User: How does this starting design, a 63-residue minibinder, sit on the acylphosphatase-like protein MJ1331 from Methanocaldococcus jannaschii?

Target: TYELRIYGNVECAEFIDKVESLGKLLDVNGVVYVYKDSVRILANFPNEKKRQLFKEIIKDLEDDGGLIKVERIEERDLNTYIEFPNGLNKIST

Starting binder: DPNVKIDRVERNGIATVTFTFRDLKGRPRIQTLRFPADAAAADENIPLIAFLLPQGMIRNRPQ

Expert: The binder's third strand runs along the target's N79 to I82 loop segment. Its helix covers the target's V31, Y33 and L42, with binder E44 forming salt bridges to target R5 and R76. The loop after the helix meets the target's I82 to P85 stretch and I91. All structures and outcomes here are computed, with effects judged by comparing predicted interfaces rather than by measurement.

User: With that as the incumbent, how does the mutant F35N/A40E/N45H/L52W fare?

Expert: Binder F35 rests on target T80, A40 grazes R76, N45 meets L42, and L52 sits against V31 and I91. Predicted binding is far weaker, and no reliable pose emerges. Losing a nonpolar ring at 35 or crowding position 52 could be responsible, but the swaps can't be separated.

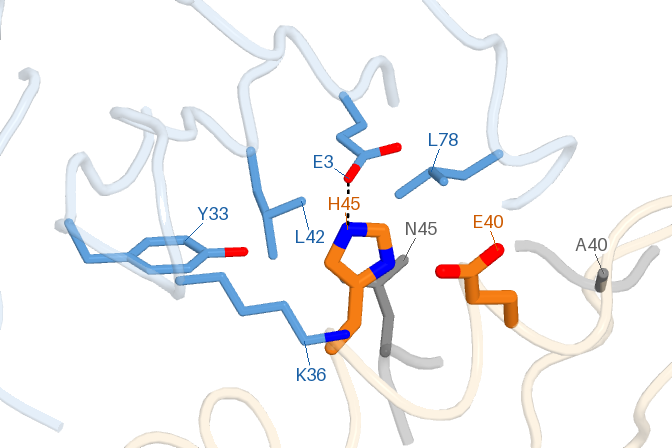
N45H and A40E are shown with target E3, Y33, K36, L42 and L78, with old side chains gray, new ones orange and target residues blue. The close-ups each come from a single predicted structure, whose polar contacts are dashed; the text counts only contacts that most of the models share.

User: What about R34Q/F35I/N45I/I58V?

Expert: Binder R34 makes a backbone hydrogen bond to target T80, which F35 also touches, while N45 contacts L42 and I58 lies against I82 and F84. This mutant scores below the incumbent. Its placement is uncertain, though smaller side chains at 35 and 58 may fit the target loop less snugly.

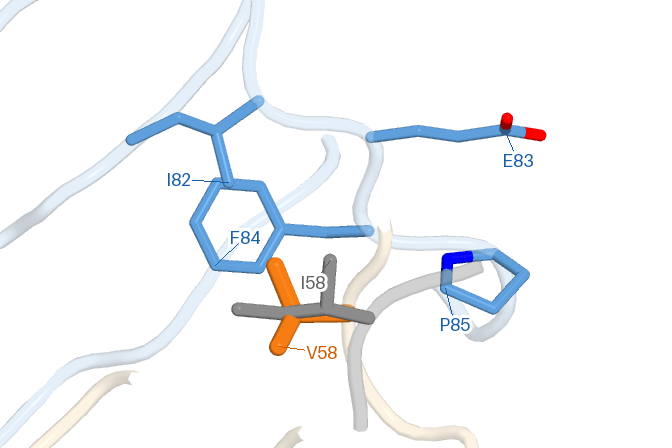
I58V appears with target I82, E83, F84 and P85.

User: And A41D/F51R?

Expert: In the binder's helix, A41 touches target R76, and F51 only brushes S92 and T93. The pair scores far below the incumbent, without a dependable pose. Aspartate might seem a good partner for arginine, but perhaps this spot has room only for something small.

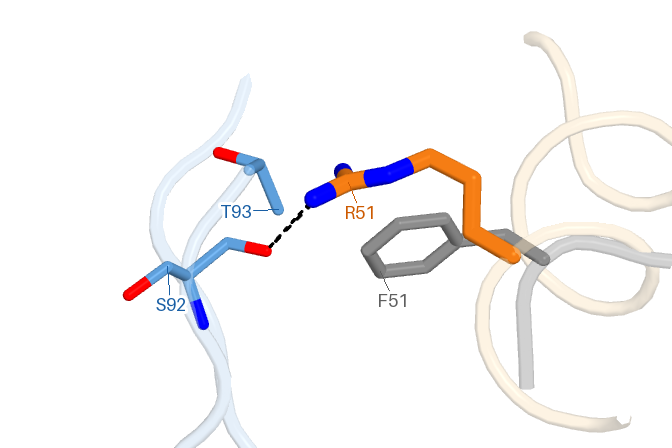
F51R is drawn beside target S92 and T93.

User: What does K5R/R59K do?

Expert: Binder K5 has no lasting target contact. R59 pairs with target E83 through both a backbone hydrogen bond and a salt bridge, and leans on P85. Predicted binding is probably weaker. Both swaps preserve charge, and the pose is too uncertain to supply an explanation.

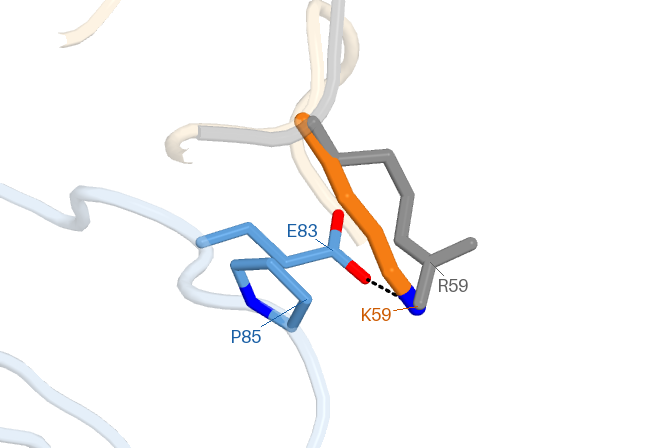
R59K is shown near target E83 and P85.

User: How about P36Y/I49M/G56L/R59G?

Expert: Binder P36 touches target N79, I49 meets I82, and R59 holds E83 and P85, while G56 has no regular partner. Predicted binding comes out much weaker, leaving the new contacts unclear. Exchanging proline and glycines alters backbone flexibility, which may disturb the binder's shape.

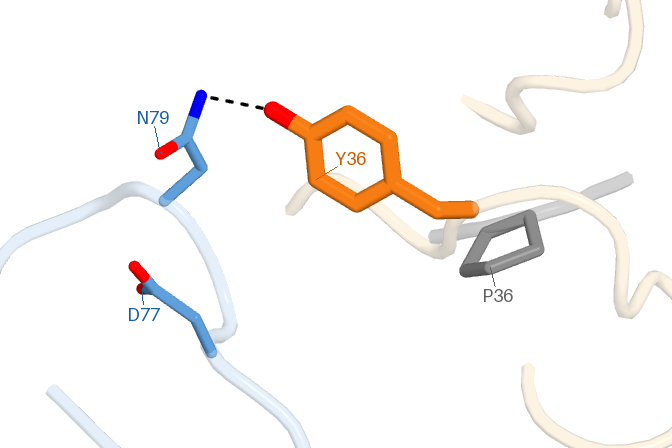
P36Y appears with target D77 and N79, with the old binder laid onto the new pose.

User: What happens with F35N/R59Y?

Expert: These replace the binder's ring against target T80 and its arginine against E83 and P85. The mutant falls far below the incumbent and has no clear placement. Both mutants containing F35N fare badly, hinting that the strand needs a nonpolar group there, though neither isolates it.

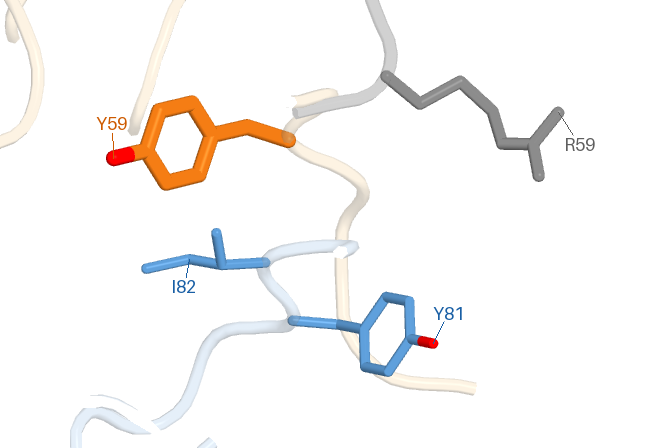
R59Y is drawn with target Y81 and I82, with the old binder overlaid on the new pose.

User: And N45F/L52M?

Expert: Binder N45 lies on target L42, and L52 on V31 and I91. This one probably scores below the incumbent. F45 adds target L78, while M52 trades I91 for F84. Other contacts form, but the binder's third strand loses several, including R34's hydrogen bond, so accommodating the ring may shift the binder.

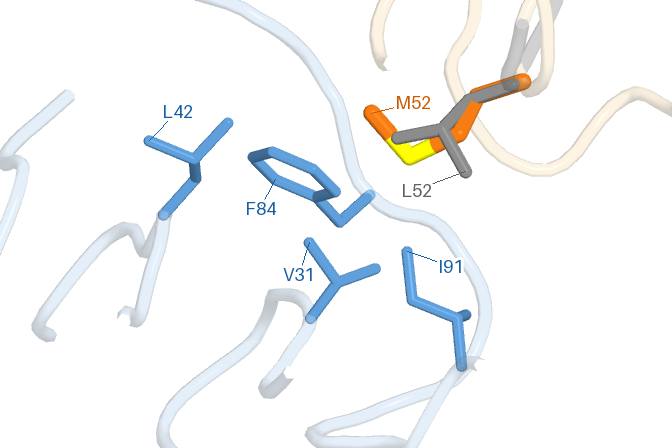
L52M is shown among target V31, L42, F84 and I91.

User: What comes of R34L/N45W?

Expert: Binder R34 supplies that backbone bond to target T80, and N45 adjoins L42. Predicted binding is far weaker. No trustworthy pose results, but tryptophan may simply be too bulky for position 45.

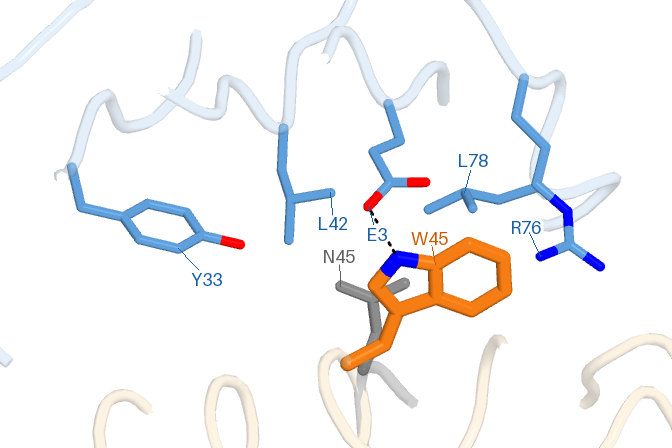
N45W appears with target E3, Y33, L42, R76 and L78.

User: How does M57Y/R59Y compare?

Expert: In the binder's loop, M57 touches target I91, and R59 engages E83 and P85. The mutant scores about level with the incumbent, which stays. Y57 adds target V31, while Y59 loses the salt bridge, keeps the backbone bond and adds F84. Extra packing may offset the lost charge pair, and this tolerance casts more suspicion on F35N in the earlier F35N/R59Y.

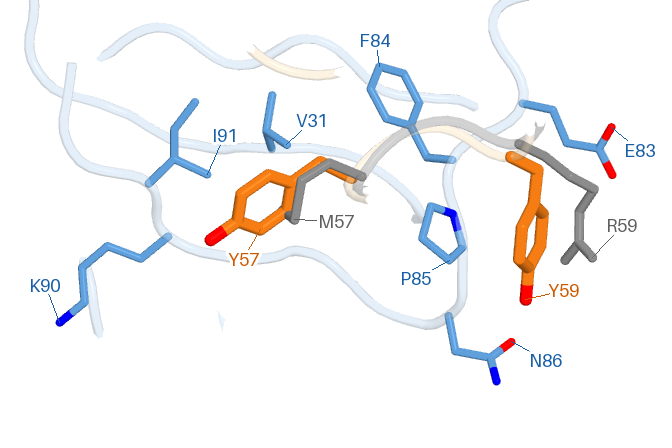
M57Y and R59Y are drawn with target residues including V31, E83, F84, P85 and I91.

User: What about F51R/N60L?

Expert: Binder F51 skims target S92 and T93, and N60 has no consistent contact. Predicted binding is far stronger, making this the new incumbent. L60 settles against target I82, while R51 only grazes T93. Binder A41 and A42 also gain target L78. Leucine covering a hydrophobic loop residue is a plausible cause, though arginine may also suit the interface's edge. F51R's presence here points to A41D as the likelier problem in A41D/F51R.

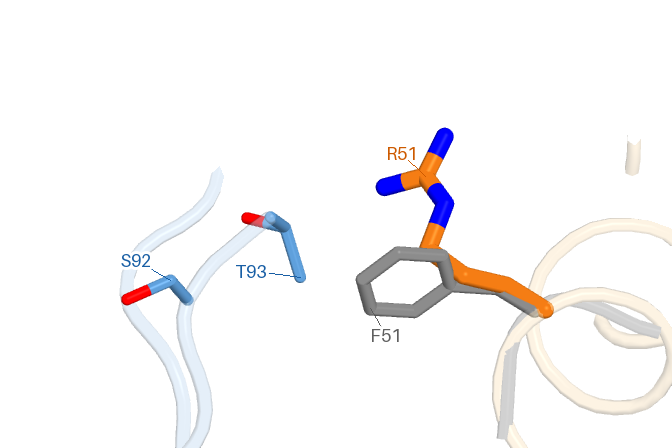
F51R is shown alongside target S92 and T93.

User: Building on that, what does N45M/L52M do?

Expert: Binder N45 now hydrogen-bonds to target E3 as well as touching L42, and L52 still meets V31 and I91. The mutant scores far below the incumbent. M52 keeps those partners, but M45 moves to target L78 and I82, and binder F35, P36 and A41 lose contacts. Giving up the polar link to E3 may let the binder slip.

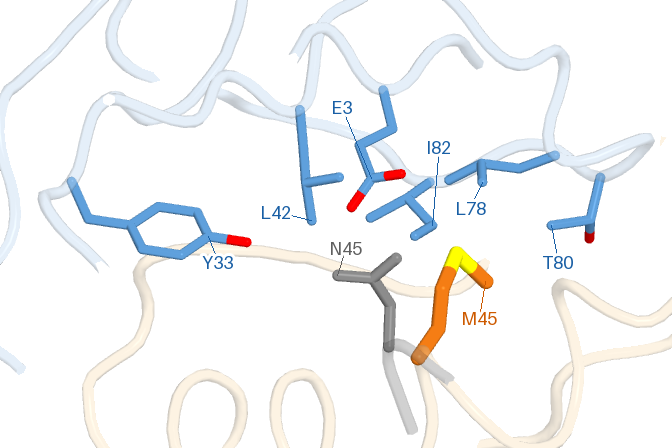
N45M appears among target E3, Y33, L42, L78, T80 and I82.

User: And N12D/F21Y/N45Q/I49L?

Expert: Binder N12 and F21 have no stable target partners, N45 contacts E3 and L42, and I49 rests on I82. Predicted binding is slightly stronger, so all four swaps carry forward. Q45 keeps the bond to target E3 and touches both L42 and L78, while L49 stays on I82. Glutamine's longer reach with the same amide may help, although its share isn't isolated.

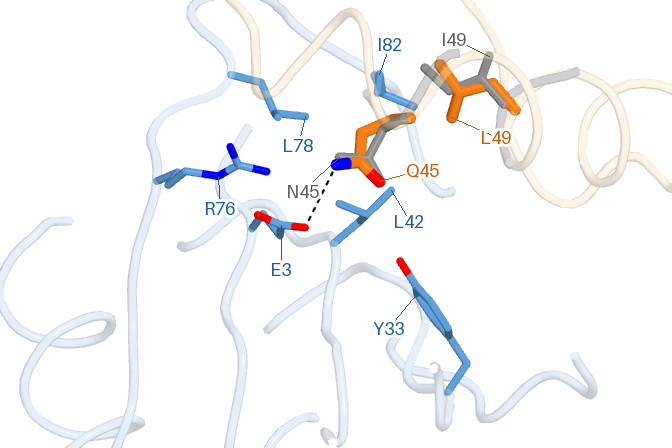
N45Q and I49L are drawn with target E3, Y33, L42, R76, L78 and I82.

User: How does L48M/Q63H fare?

Expert: Binder L48 lies against target Y33, and the terminal Q63 hydrogen-bonds to T80. Predicted binding is essentially unchanged, and the incumbent stays. M48 adds target I91, but H63 finds no steady partner, and binder R61 loses a salt bridge to E83. The gains and losses may cancel.

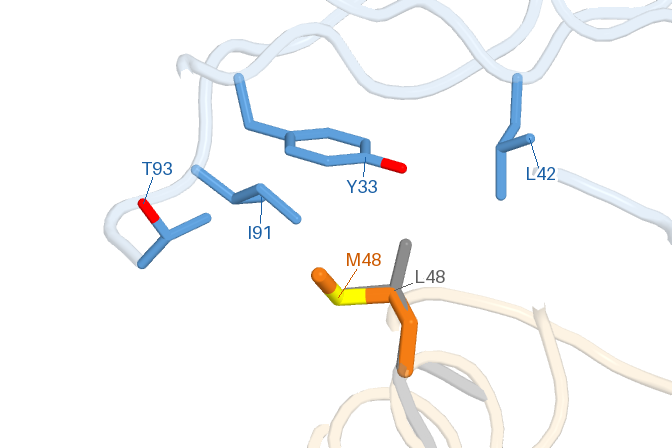
L48M is shown with target Y33, L42, I91 and T93.

User: What happens with E44Y/L49R/R51Q/R59Y?

Expert: Binder E44 pairs with target R5 and R76, L49 touches I82, R51 now bonds to S92's backbone, and R59 pairs with E83. This mutant lands far below the incumbent, with its pose unresolved. Removing salt bridges while putting a charge against hydrophobic I82 is a likely reason.

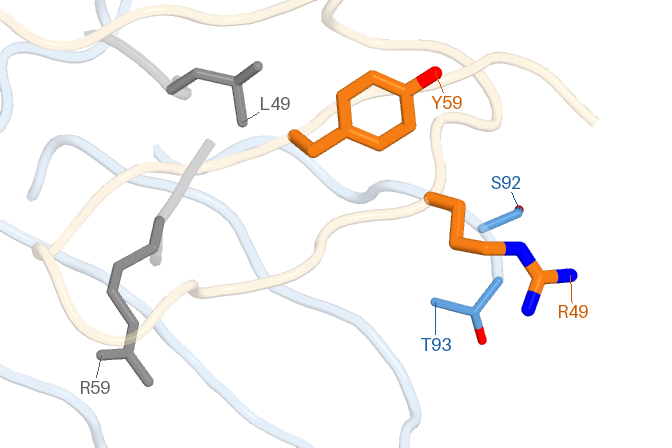
L49R and R59Y appear with target S92 and T93, with the old binder superimposed on the new pose.

User: And K25N/A39N?

Expert: Both sit in binder loops, where K25 makes no persistent contact and A39 lightly brushes target L78 and N79. The mutant scores slightly above the incumbent and replaces it. N39 hydrogen-bonds to target N79 and the backbones of D77 and L78, and rests against L78, which binder A41 releases. Since N25 remains unengaged, the amide at 39 probably explains the gain.

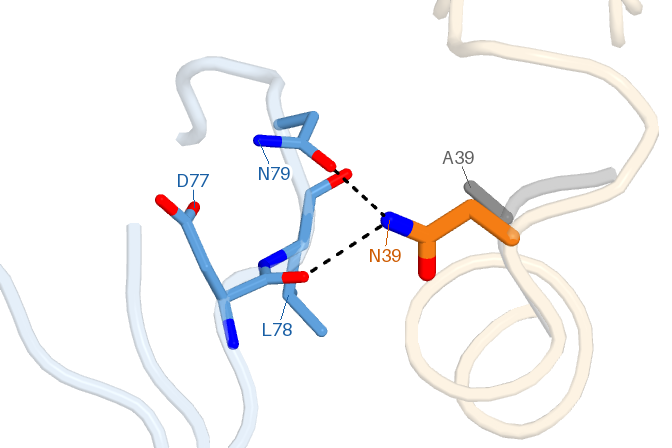
A39N is drawn beside target D77, L78 and N79.

User: Which design is best overall?

Expert: The one carrying N12D/F21Y/K25N/A39N/N45Q/I49L/F51R/N60L. Its interface is confidently modelled, and predicted binding is far stronger than at the start.

Final binder: DPNVKIDRVERDGIATVTFTYRDLNGRPRIQTLRFPADNAAADEQIPLLARLLPQGMIRLRPQ

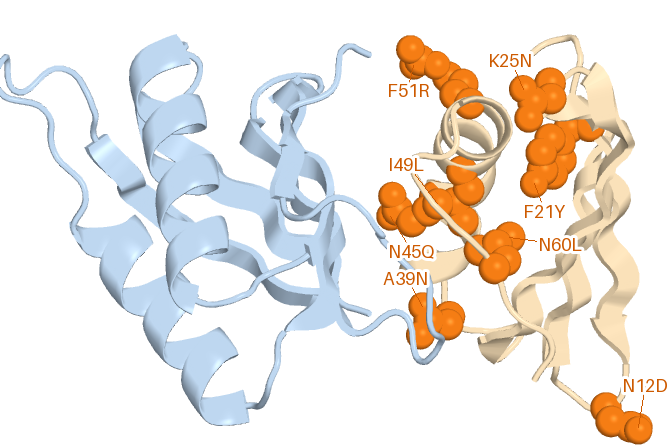
The final complex shows the target in pale blue and the binder in pale orange, with side chains that differ from the start as orange spheres.

User: So what does this target want from a binder?

Expert: The predictions favor hydrophobic cover for target I82, from binder L49, I58 and L60, and for target V31, Y33 and I91, from L48, L52 and M57. They also favor keeping the binder's strand against target N79 and T80 through R34, F35 and P36.

Around that packing, they favor matched polar groups: an amide at binder 39 for the target's D77 to N79 stretch, another at 45 for E3, and an acid at 44 for R5 and R76. Binder 59 keeps its backbone bond to E83 as arginine or, alongside Y57, as tyrosine.

They argue against replacing F35, putting aromatic or purely nonpolar side chains at 45, and adding charge at 41 or 49. Those swaps all come in combination with others, so each warning remains an inference.